# Side-chain changes in a nanobody modelled against a Vibrio cholerae DUF3892 protein

Target, a DUF3892 domain-containing protein (possibly a single domain of it): MNKPKMIATCVVRDSNNEITHIGFDNQSPTPYNVALALTISKLTNLEMFKDKNGRNRLRQEGDKSLENNLDNLPHCN

Starting nanobody (VHH), the binder: QVQLVESGGGLVQAGGSLRLSCAASRRTSSIYAMAWFRQAPGKEREFVAKIEWSDDSTTYGDSVKGRFTISRDKGKNTVYLQMDSLKPEDTAVYYCAALVRISRGRPPQFYLYWGQGTQVTVSS

Here is the predicted structure of the unmutated complex.
Amino acid sequence: MNKPKMIATCVVRDSNNEITHIGFDNQSPTPYNVALALTISKLTNLEMFKDKNGRNRLRQEGDKSLENNLDNLPHCN
Amino acid sequence: QVQLVESGGGLVQAGGSLRLSCAASRRTSSIYAMAWFRQAPGKEREFVAKIEWSDDSTTYGDSVKGRFTISRDKGKNTVYLQMDSLKPEDTAVYYCAALVRISRGRPPQFYLYWGQGTQVTVSS
């Protein structure tokens, strides 16, 4: 039986094009570090990976990229 | 709207125990999971424990495995966190969260509600 999860639908970026927030299921955007904790808890449809610098980052499930891989999500309104 | 009220926080010496409770103020059958997170000053929010409503399966953060136990009261929308063998590193504000289905459409949509937090302080 599939466990229910929040679905990432959008991102917020800073002036360096780095993702700072992730929007889930039309909620107010969630800070990136909180989204990491939620994903570790398996409450989101994202997965955690270590990037080439060894930092914990988020990607869409099934994505094999080790770089910024939430690029397909639109900007949060 | 679901409101979550945490209780049971306080000051305890290292090696001691505390039991946290979190009750949803609204009776609802739409809760699918409840969880505990914590955040110490200057640190990022950390996952502690989760329990799924459908099958009571549990998940724990690595730093608390073997010391903390999450449970719930069947028949109430209440979750508990039994914290044993407490360490100063467990000092944090503990937040309750609840995953609630807010849409009956397909795919289903969920909203995560947060409590206001309860302070746990572990002194050596």

The site combines target loop residues, including Lys3, Pro4, Met6, Asp25, Gln27 and Leu43, with helical residues such as Asn33, Ala37, Leu38 and Ser41. The starting binder meets the helical part mainly with its framework and the loops mainly with its CDRs. Numbering is sequential along each chain and follows no antibody scheme.

All structures and binding effects described here are computed, not measured. Each variant is built on and compared with the reference, the best design so far, which is initially the starting nanobody. All changes are in the binder.

## 1. Lys50Tyr and Ser54Tyr

The affinity of the Lys50Tyr/Ser54Tyr variant is estimated to be far below that of the reference. In CDR2, Lys50 hydrogen-bonds to the backbone of target Ser41 and packs against Leu43, while Ser54 grazes target Lys3. The variant has no reliable pose. Two added rings may crowd this edge, but their effects cannot be separated.

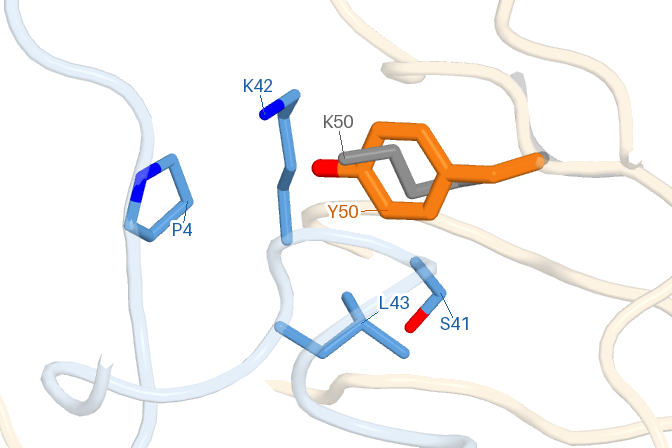
Lys50Tyr laid onto the earlier pose near target Pro4, Ser41, Lys42 and Leu43, with the old side chain gray, the new one orange and target residues blue. Here and below, any dashes link polar atoms that lie close in one sampled model; a bond that most other predictions lack is treated as absent in the text.

## 2. Glu52Arg

If Glu52Arg is made, the reference is predicted to remain much the better binder. Glu52 in CDR2 lies against target Lys3, and the arginine variant cannot be placed with confidence. Putting a positive charge beside that lysine is plausibly unfavorable.

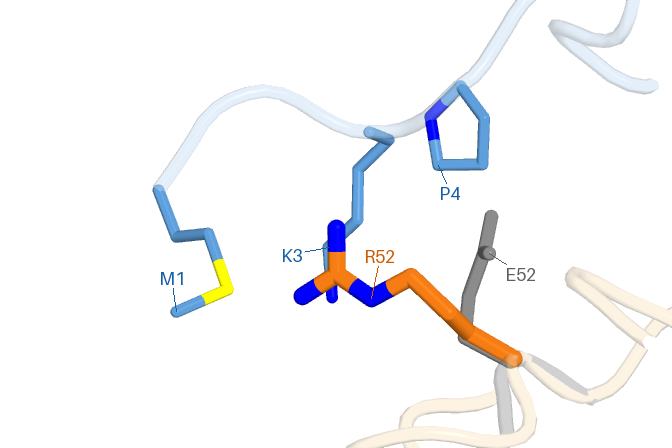
Glu52Arg laid onto the earlier pose near target Met1, Lys3 and Pro4.

## 3. Glu52Gln

Glu52Gln presumably makes the binder far inferior to the reference in modelled binding, and again no dependable pose emerges. Glutamine keeps roughly the shape of glutamate without its charge. Both changes at this position therefore suggest that the negative charge near target Lys3 matters in the starting pose.

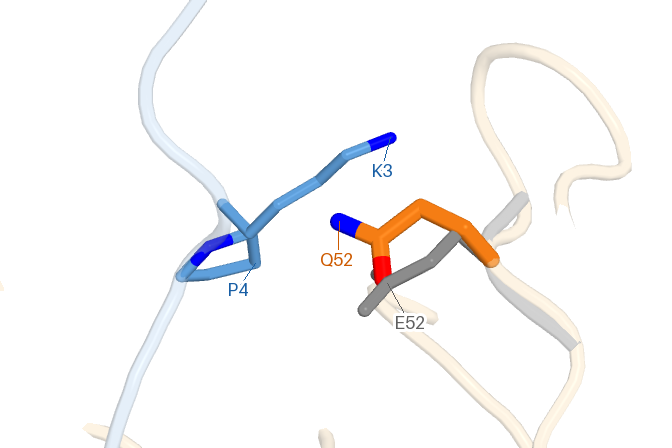
Glu52Gln laid onto the earlier pose near target Lys3 and Pro4.

## 4. Gln109Tyr and Leu112Val

For Gln109Tyr with Leu112Val, predicted binding is much lower. In CDR3, Gln109 only brushes target Asp25 and Asn26, whereas Leu112 packs against Met6 and Leu38 and makes a backbone hydrogen bond to Gln27. The shorter valine may fall short of that hydrophobic patch, but the pose is uncertain and either change could be responsible.

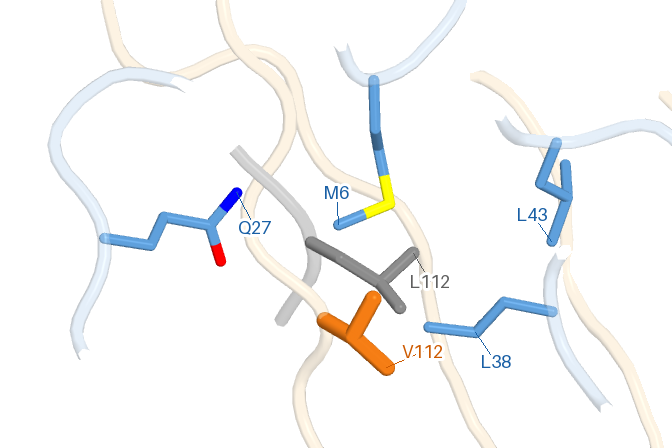
Leu112Val with target Met6, Gln27, Leu38 and Leu43.

## 5. Asp55Ser

Assessed computationally, Asp55Ser underperforms the reference by a wide margin and yields no trustworthy pose. Asp55 in CDR2 forms a salt bridge with target Lys3, which neutral serine cannot reproduce. As at position 52, the starting pose appears to depend on an acidic side chain.

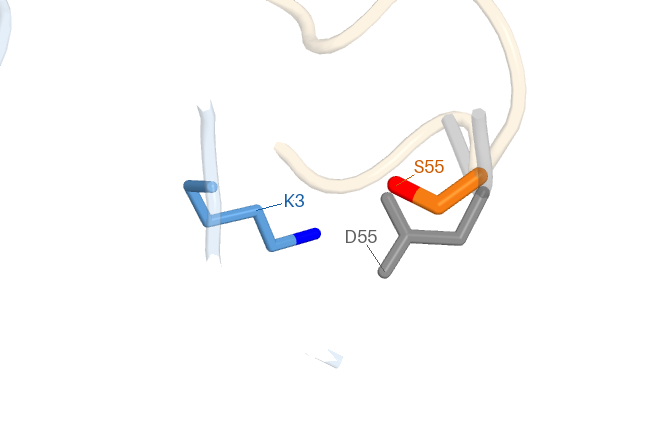
Asp55Ser laid onto the earlier pose near target Lys3.

## 6. Phe110Tyr

The affinity of the Phe110Tyr variant is estimated to exceed that of the reference. Either ring at this CDR3 position packs against target Pro4, and the backbone hydrogen bond from Phe110 to target Asp25 disappears. The added hydroxyl has no evident partner, so the contacts leave the gain unexplained. This variant becomes the reference.

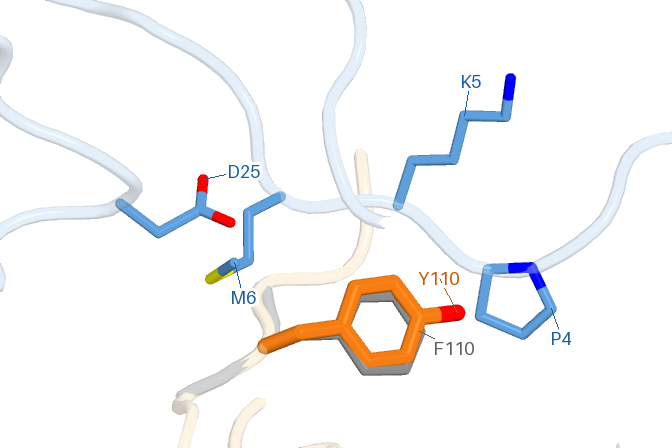
Phe110Tyr with target Pro4, Lys5, Met6 and Asp25.

## 7. Tyr111Leu

With Tyr111Leu in place, the reference is expected to stay by far the stronger binder. Tyr111 in CDR3 rests against target Gln27, while the leucine finds no consistent contact. In this pose the smaller side chain may not reach the surface that the ring covers.

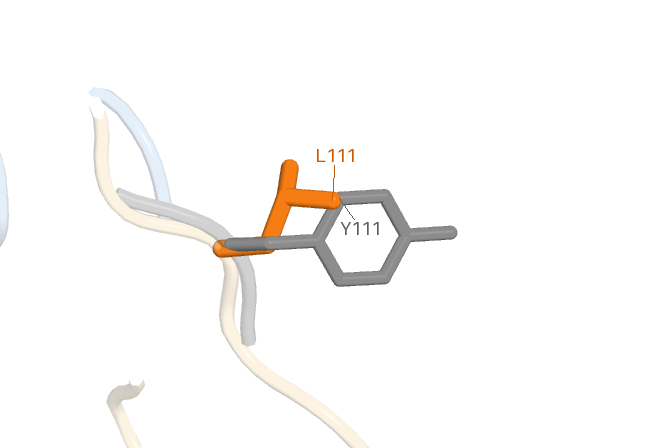
Tyr111Leu, with the old binder laid onto the new pose and no target residue close enough to draw.

## 8. Ala33Phe

In terms of predicted binding, Ala33Phe leaves the binder far inferior to the reference. Ala33 in CDR1 makes only glancing contact with target Leu43. Although phenylalanine suits a leucine partner chemically, the variant has no credible pose, perhaps because there is no room for a ring.

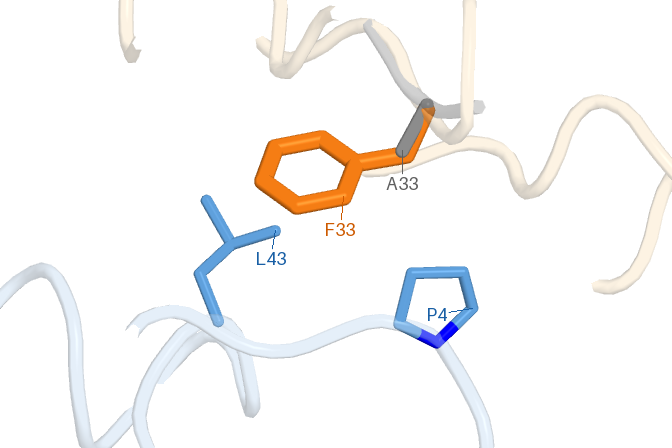
Ala33Phe laid onto the earlier pose near target Pro4 and Leu43.

## 9. Pro107Leu and Tyr110Leu

For Pro107Leu with Tyr110Leu, computed binding is higher, and the pose shifts. In CDR3, Pro107 has no lasting contact and Leu107 just grazes target Asn2. Where Tyr110 packs only against target Pro4, Leu110 also reaches Lys5, Met6 and Leu43 and forms a backbone-to-backbone hydrogen bond with Lys5.

Elsewhere, binder Tyr32 gains target Leu43, and binder Arg45 gains a backbone hydrogen bond to target Asn33. Binder Phe37 trades target Ala37 and Leu38 for Val34, and binder Phe47 leaves target Ile40. The branched leucine may let CDR3 settle closer, though removing proline could also free the loop. Both changes are carried forward.

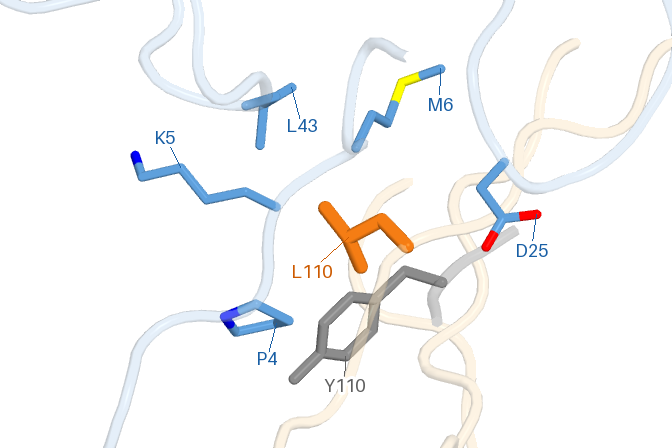
Tyr110Leu with target Pro4, Lys5, Met6, Asp25 and Leu43.

## 10. Leu112Tyr

When modelled, Leu112Tyr falls far short of the reference. Leu112 now packs against target Met6, and the tyrosine variant has no well-defined pose. A larger ring with a polar tip probably fits this hydrophobic spot poorly.

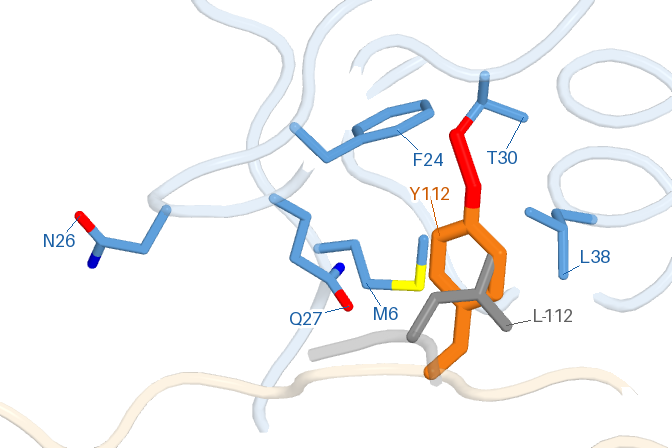
Leu112Tyr with target Met6, Phe24, Asn26, Gln27, Thr30 and Leu38.

## 11. Lys50Thr

The affinity of the Lys50Thr variant is estimated to be lower than that of the reference. Lys50 packs against target Ser41 and Leu43, whereas threonine only skims Ser41. Binder Leu99 gains target Leu43 and binder Arg101 gains target Pro4, but these apparently do not replace the long, slender lysine.

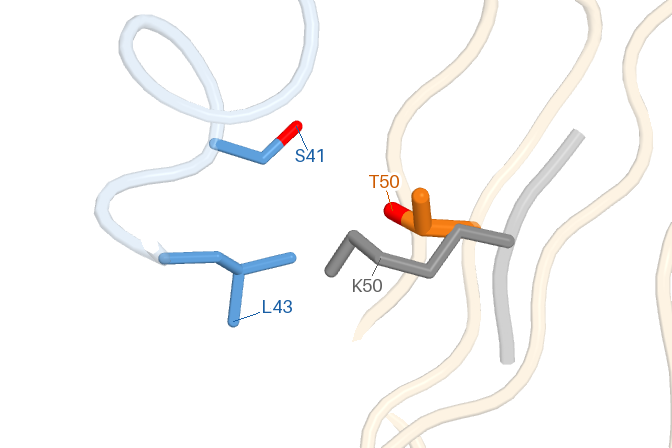
Lys50Thr with target Ser41 and Leu43.

## 12. Gln109Lys and Tyr111Leu

If Gln109Lys and Tyr111Leu are both made, the reference is predicted to be outperformed. Lys109 keeps the glutamine's packing against target Ile7 and adds a salt bridge with Asp25. Tyr111 lies against target Asp25 in the reference, while Leu111 packs against Gln27. Binder Phe37 regains target Leu38, and binder Arg101 meets target Pro4.

The charge pair is a plausible source of the gain, although neither change is isolated here. Tyr111Leu alone fares badly in variant 7, so its effect seems to depend on the pose or its neighbors. Both changes enter the reference.

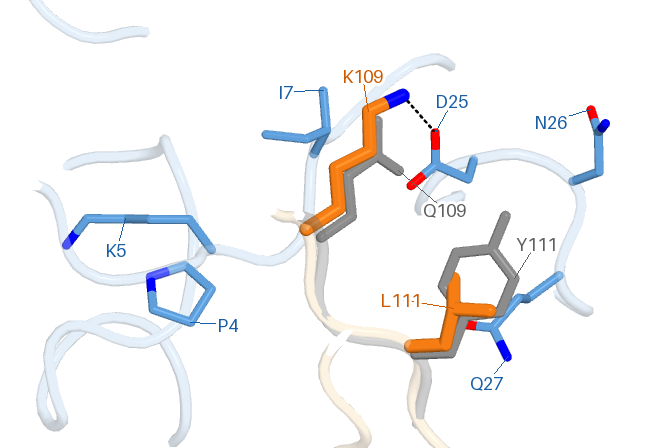
Gln109Lys and Tyr111Leu with target Pro4, Lys5, Ile7, Asp25, Asn26 and Gln27.

## 13. Leu99Ile and Tyr113Thr

Leu99Ile with Tyr113Thr presumably makes the binder much inferior to the reference in computed affinity. In CDR3, Leu99 packs against target Met6, but isoleucine, which branches nearer the backbone, only brushes Leu38 and Leu43. Thr113 lacks the tyrosine's light contact with target Gln27, and binder Phe37 loses target Leu38. Looser hydrophobic packing is a likely cause, with neither change singled out.

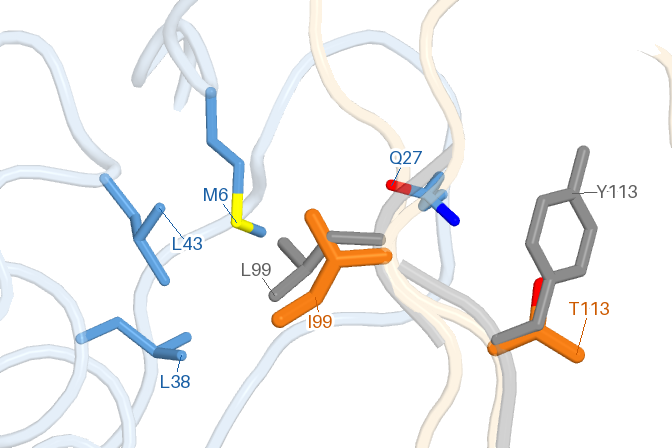
Leu99Ile and Tyr113Thr with target Met6, Gln27, Leu38 and Leu43.

## 14. Tyr32Leu and Pro108Ser

For Tyr32Leu with Pro108Ser, expected binding is sharply lower. Tyr32 in CDR1 spans target Pro4 and Leu43, and leucine holds neither. Pro108 in CDR3 packs against target Pro4, which serine hardly reaches. Binder Lys50 exchanges packing for a hydrogen bond at target Ser41, while binder Phe37 and Lys109 lose target Leu38 and Ile7, respectively. Uncovering Pro4 may loosen the wider interface.

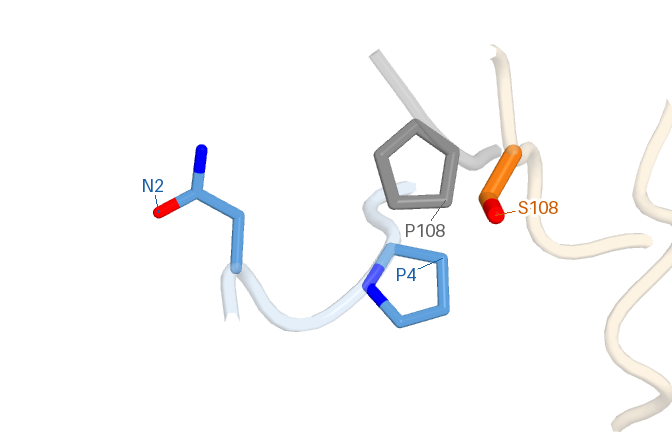
Pro108Ser with target Asn2 and Pro4.

## 15. Leu107Lys and Leu112Phe

Evaluated in the model, Leu107Lys with Leu112Phe underperforms the reference. Lys107 gives up the leucine's faint contact with target Asn2. Phe112 keeps target Met6 and the backbone hydrogen bond to Gln27 and adds Val34 and Leu38, but binder Leu110 loses target Leu43. The ring may gain its contacts at a neighbor's expense, though the lysine could also contribute.

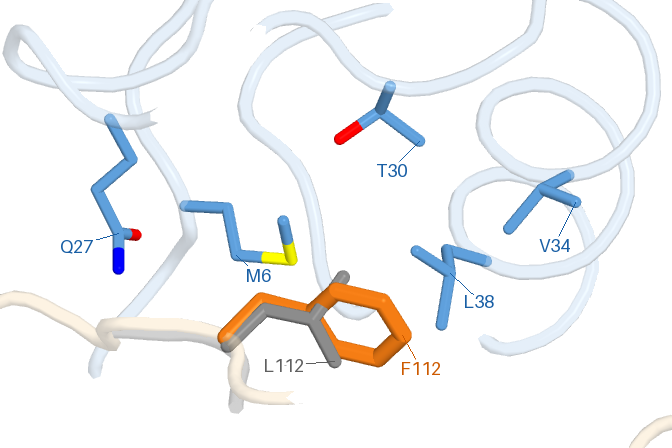
Leu112Phe with target Met6, Gln27, Thr30, Val34 and Leu38.

## 16. Tyr32Lys and Leu110Val

The affinity of the Tyr32Lys/Leu110Val variant is estimated to be far lower than that of the reference. Lys32 retains target Leu43 but loses Pro4. Val110 still packs against target Pro4, Lys5 and Met6, but loses Leu43 and the backbone hydrogen bond with Lys5. Neither replacement bridges Pro4 and Leu43 as its predecessor does, which may explain the drop.

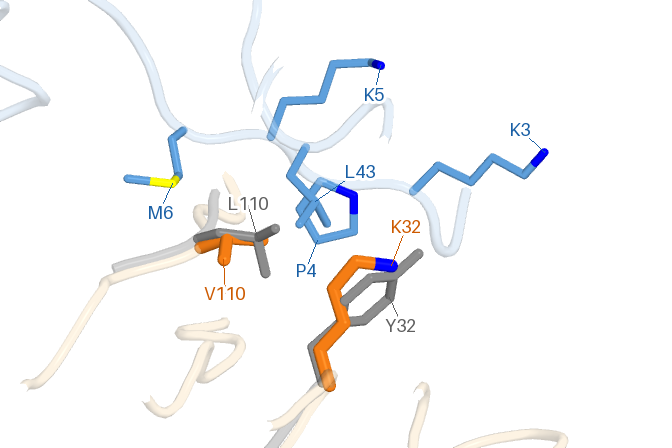
Leu110Val and Tyr32Lys with target Lys3, Pro4, Lys5, Met6 and Leu43.

## 17. Leu99Tyr and Leu111Asn

Should Leu99Tyr and Leu111Asn be made, the reference is predicted to remain much the better binder. Tyr99 keeps target Met6 and adds Leu43 and a hydrogen bond to Ser41. Asn111, like leucine, packs against target Gln27.

Binder Phe37 moves from target Val34 to Ala37, and binder Phe47 gains target Ile40 and Ser41. Binder Arg45 loses its bond to target Asn33, and binder Lys50 stops packing against target Ser41. The bulky tyrosine may displace the framework, or polar asparagine may serve less well than leucine.

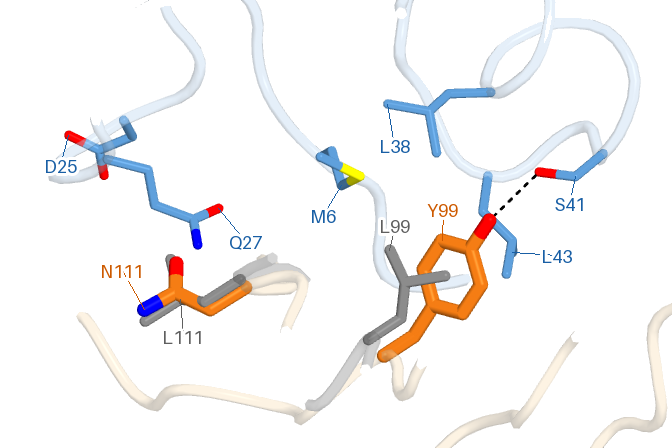
Leu99Tyr and Leu111Asn with target Met6, Asp25, Gln27, Leu38, Ser41 and Leu43.

## 18. Leu111Asn and Leu112Phe

In modelled binding, Leu111Asn with Leu112Phe makes the binder far inferior to the reference. Asn111 stays against target Gln27, and Phe112 adds target Leu38 while keeping the leucine's contacts. However, binder Phe37, Arg101 and Leu110 lose target Leu38, Pro4 and Leu43, respectively. The Leu43 loss recurs from variant 15, hinting that Phe112 disturbs its neighbors. Both Asn111 variants also fare very poorly, but neither isolates that change.

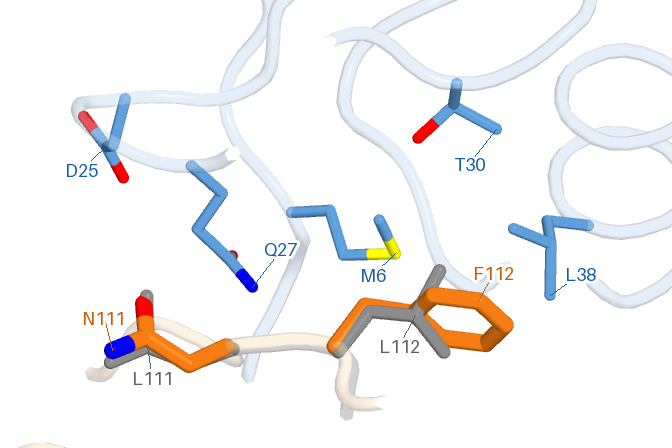
Leu112Phe and Leu111Asn with target Met6, Asp25, Gln27, Thr30 and Leu38.

## The resulting design

The best design is variant 12, which differs from the start by Pro107Leu, Gln109Lys, Phe110Leu and Tyr111Leu, all in CDR3. It is predicted to bind far better than the start, with a confidently modelled interface.

Final sequence: QVQLVESGGGLVQAGGSLRLSCAASRRTSSIYAMAWFRQAPGKEREFVAKIEWSDDSTTYGDSVKGRFTISRDKGKNTVYLQMDSLKPEDTAVYYCAALVRISRGRLPKLLLYWGQGTQVTVSS

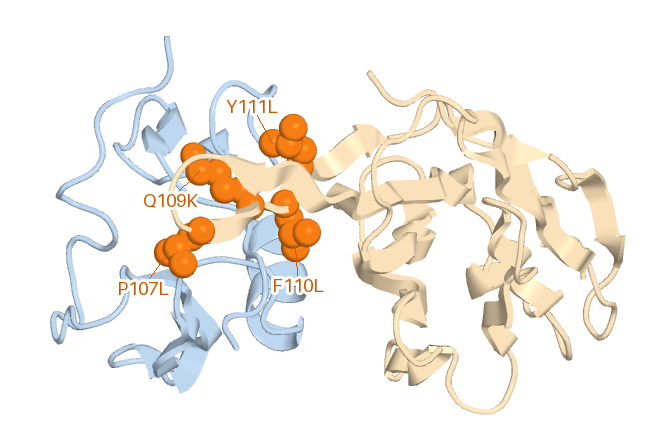
The final complex, with the target pale blue, the binder pale orange and side chains that differ from the start as orange spheres.

## What the predictions favor for this target

The predictions favor close, nonpolar coverage of target Pro4, Met6 and Leu43. Binder Leu110 touches all three and pairs its backbone with target Lys5. Around it, the binder's Tyr32 spans Pro4 and Leu43, its Pro108 and Arg101 cover Pro4, and its Leu99 and Leu112 cover Met6.

At the margins, the models favor lysine at binder position 109, opposite target Asp25, together with leucine at 111 against target Gln27. A long lysine at 50 reaches target Ser41 and Leu43. The framework residues Phe37, Glu44, Arg45, Phe47 and Trp114 meet the target's helical face. Acids at 52 and 55 appear important near target Lys3 in the starting pose, although they are not among the final contacts.

The predictions disfavor a bulky ring at binder position 33 or 112, a short side chain at 50, and neutralizing either CDR2 acid in the starting pose. On the weaker evidence of paired changes, they also disfavor replacing Tyr32, Leu99 or Pro108, valine at 110 or 112, and asparagine at 111. Extra contacts at one position are not enough when neighboring residues lose theirs.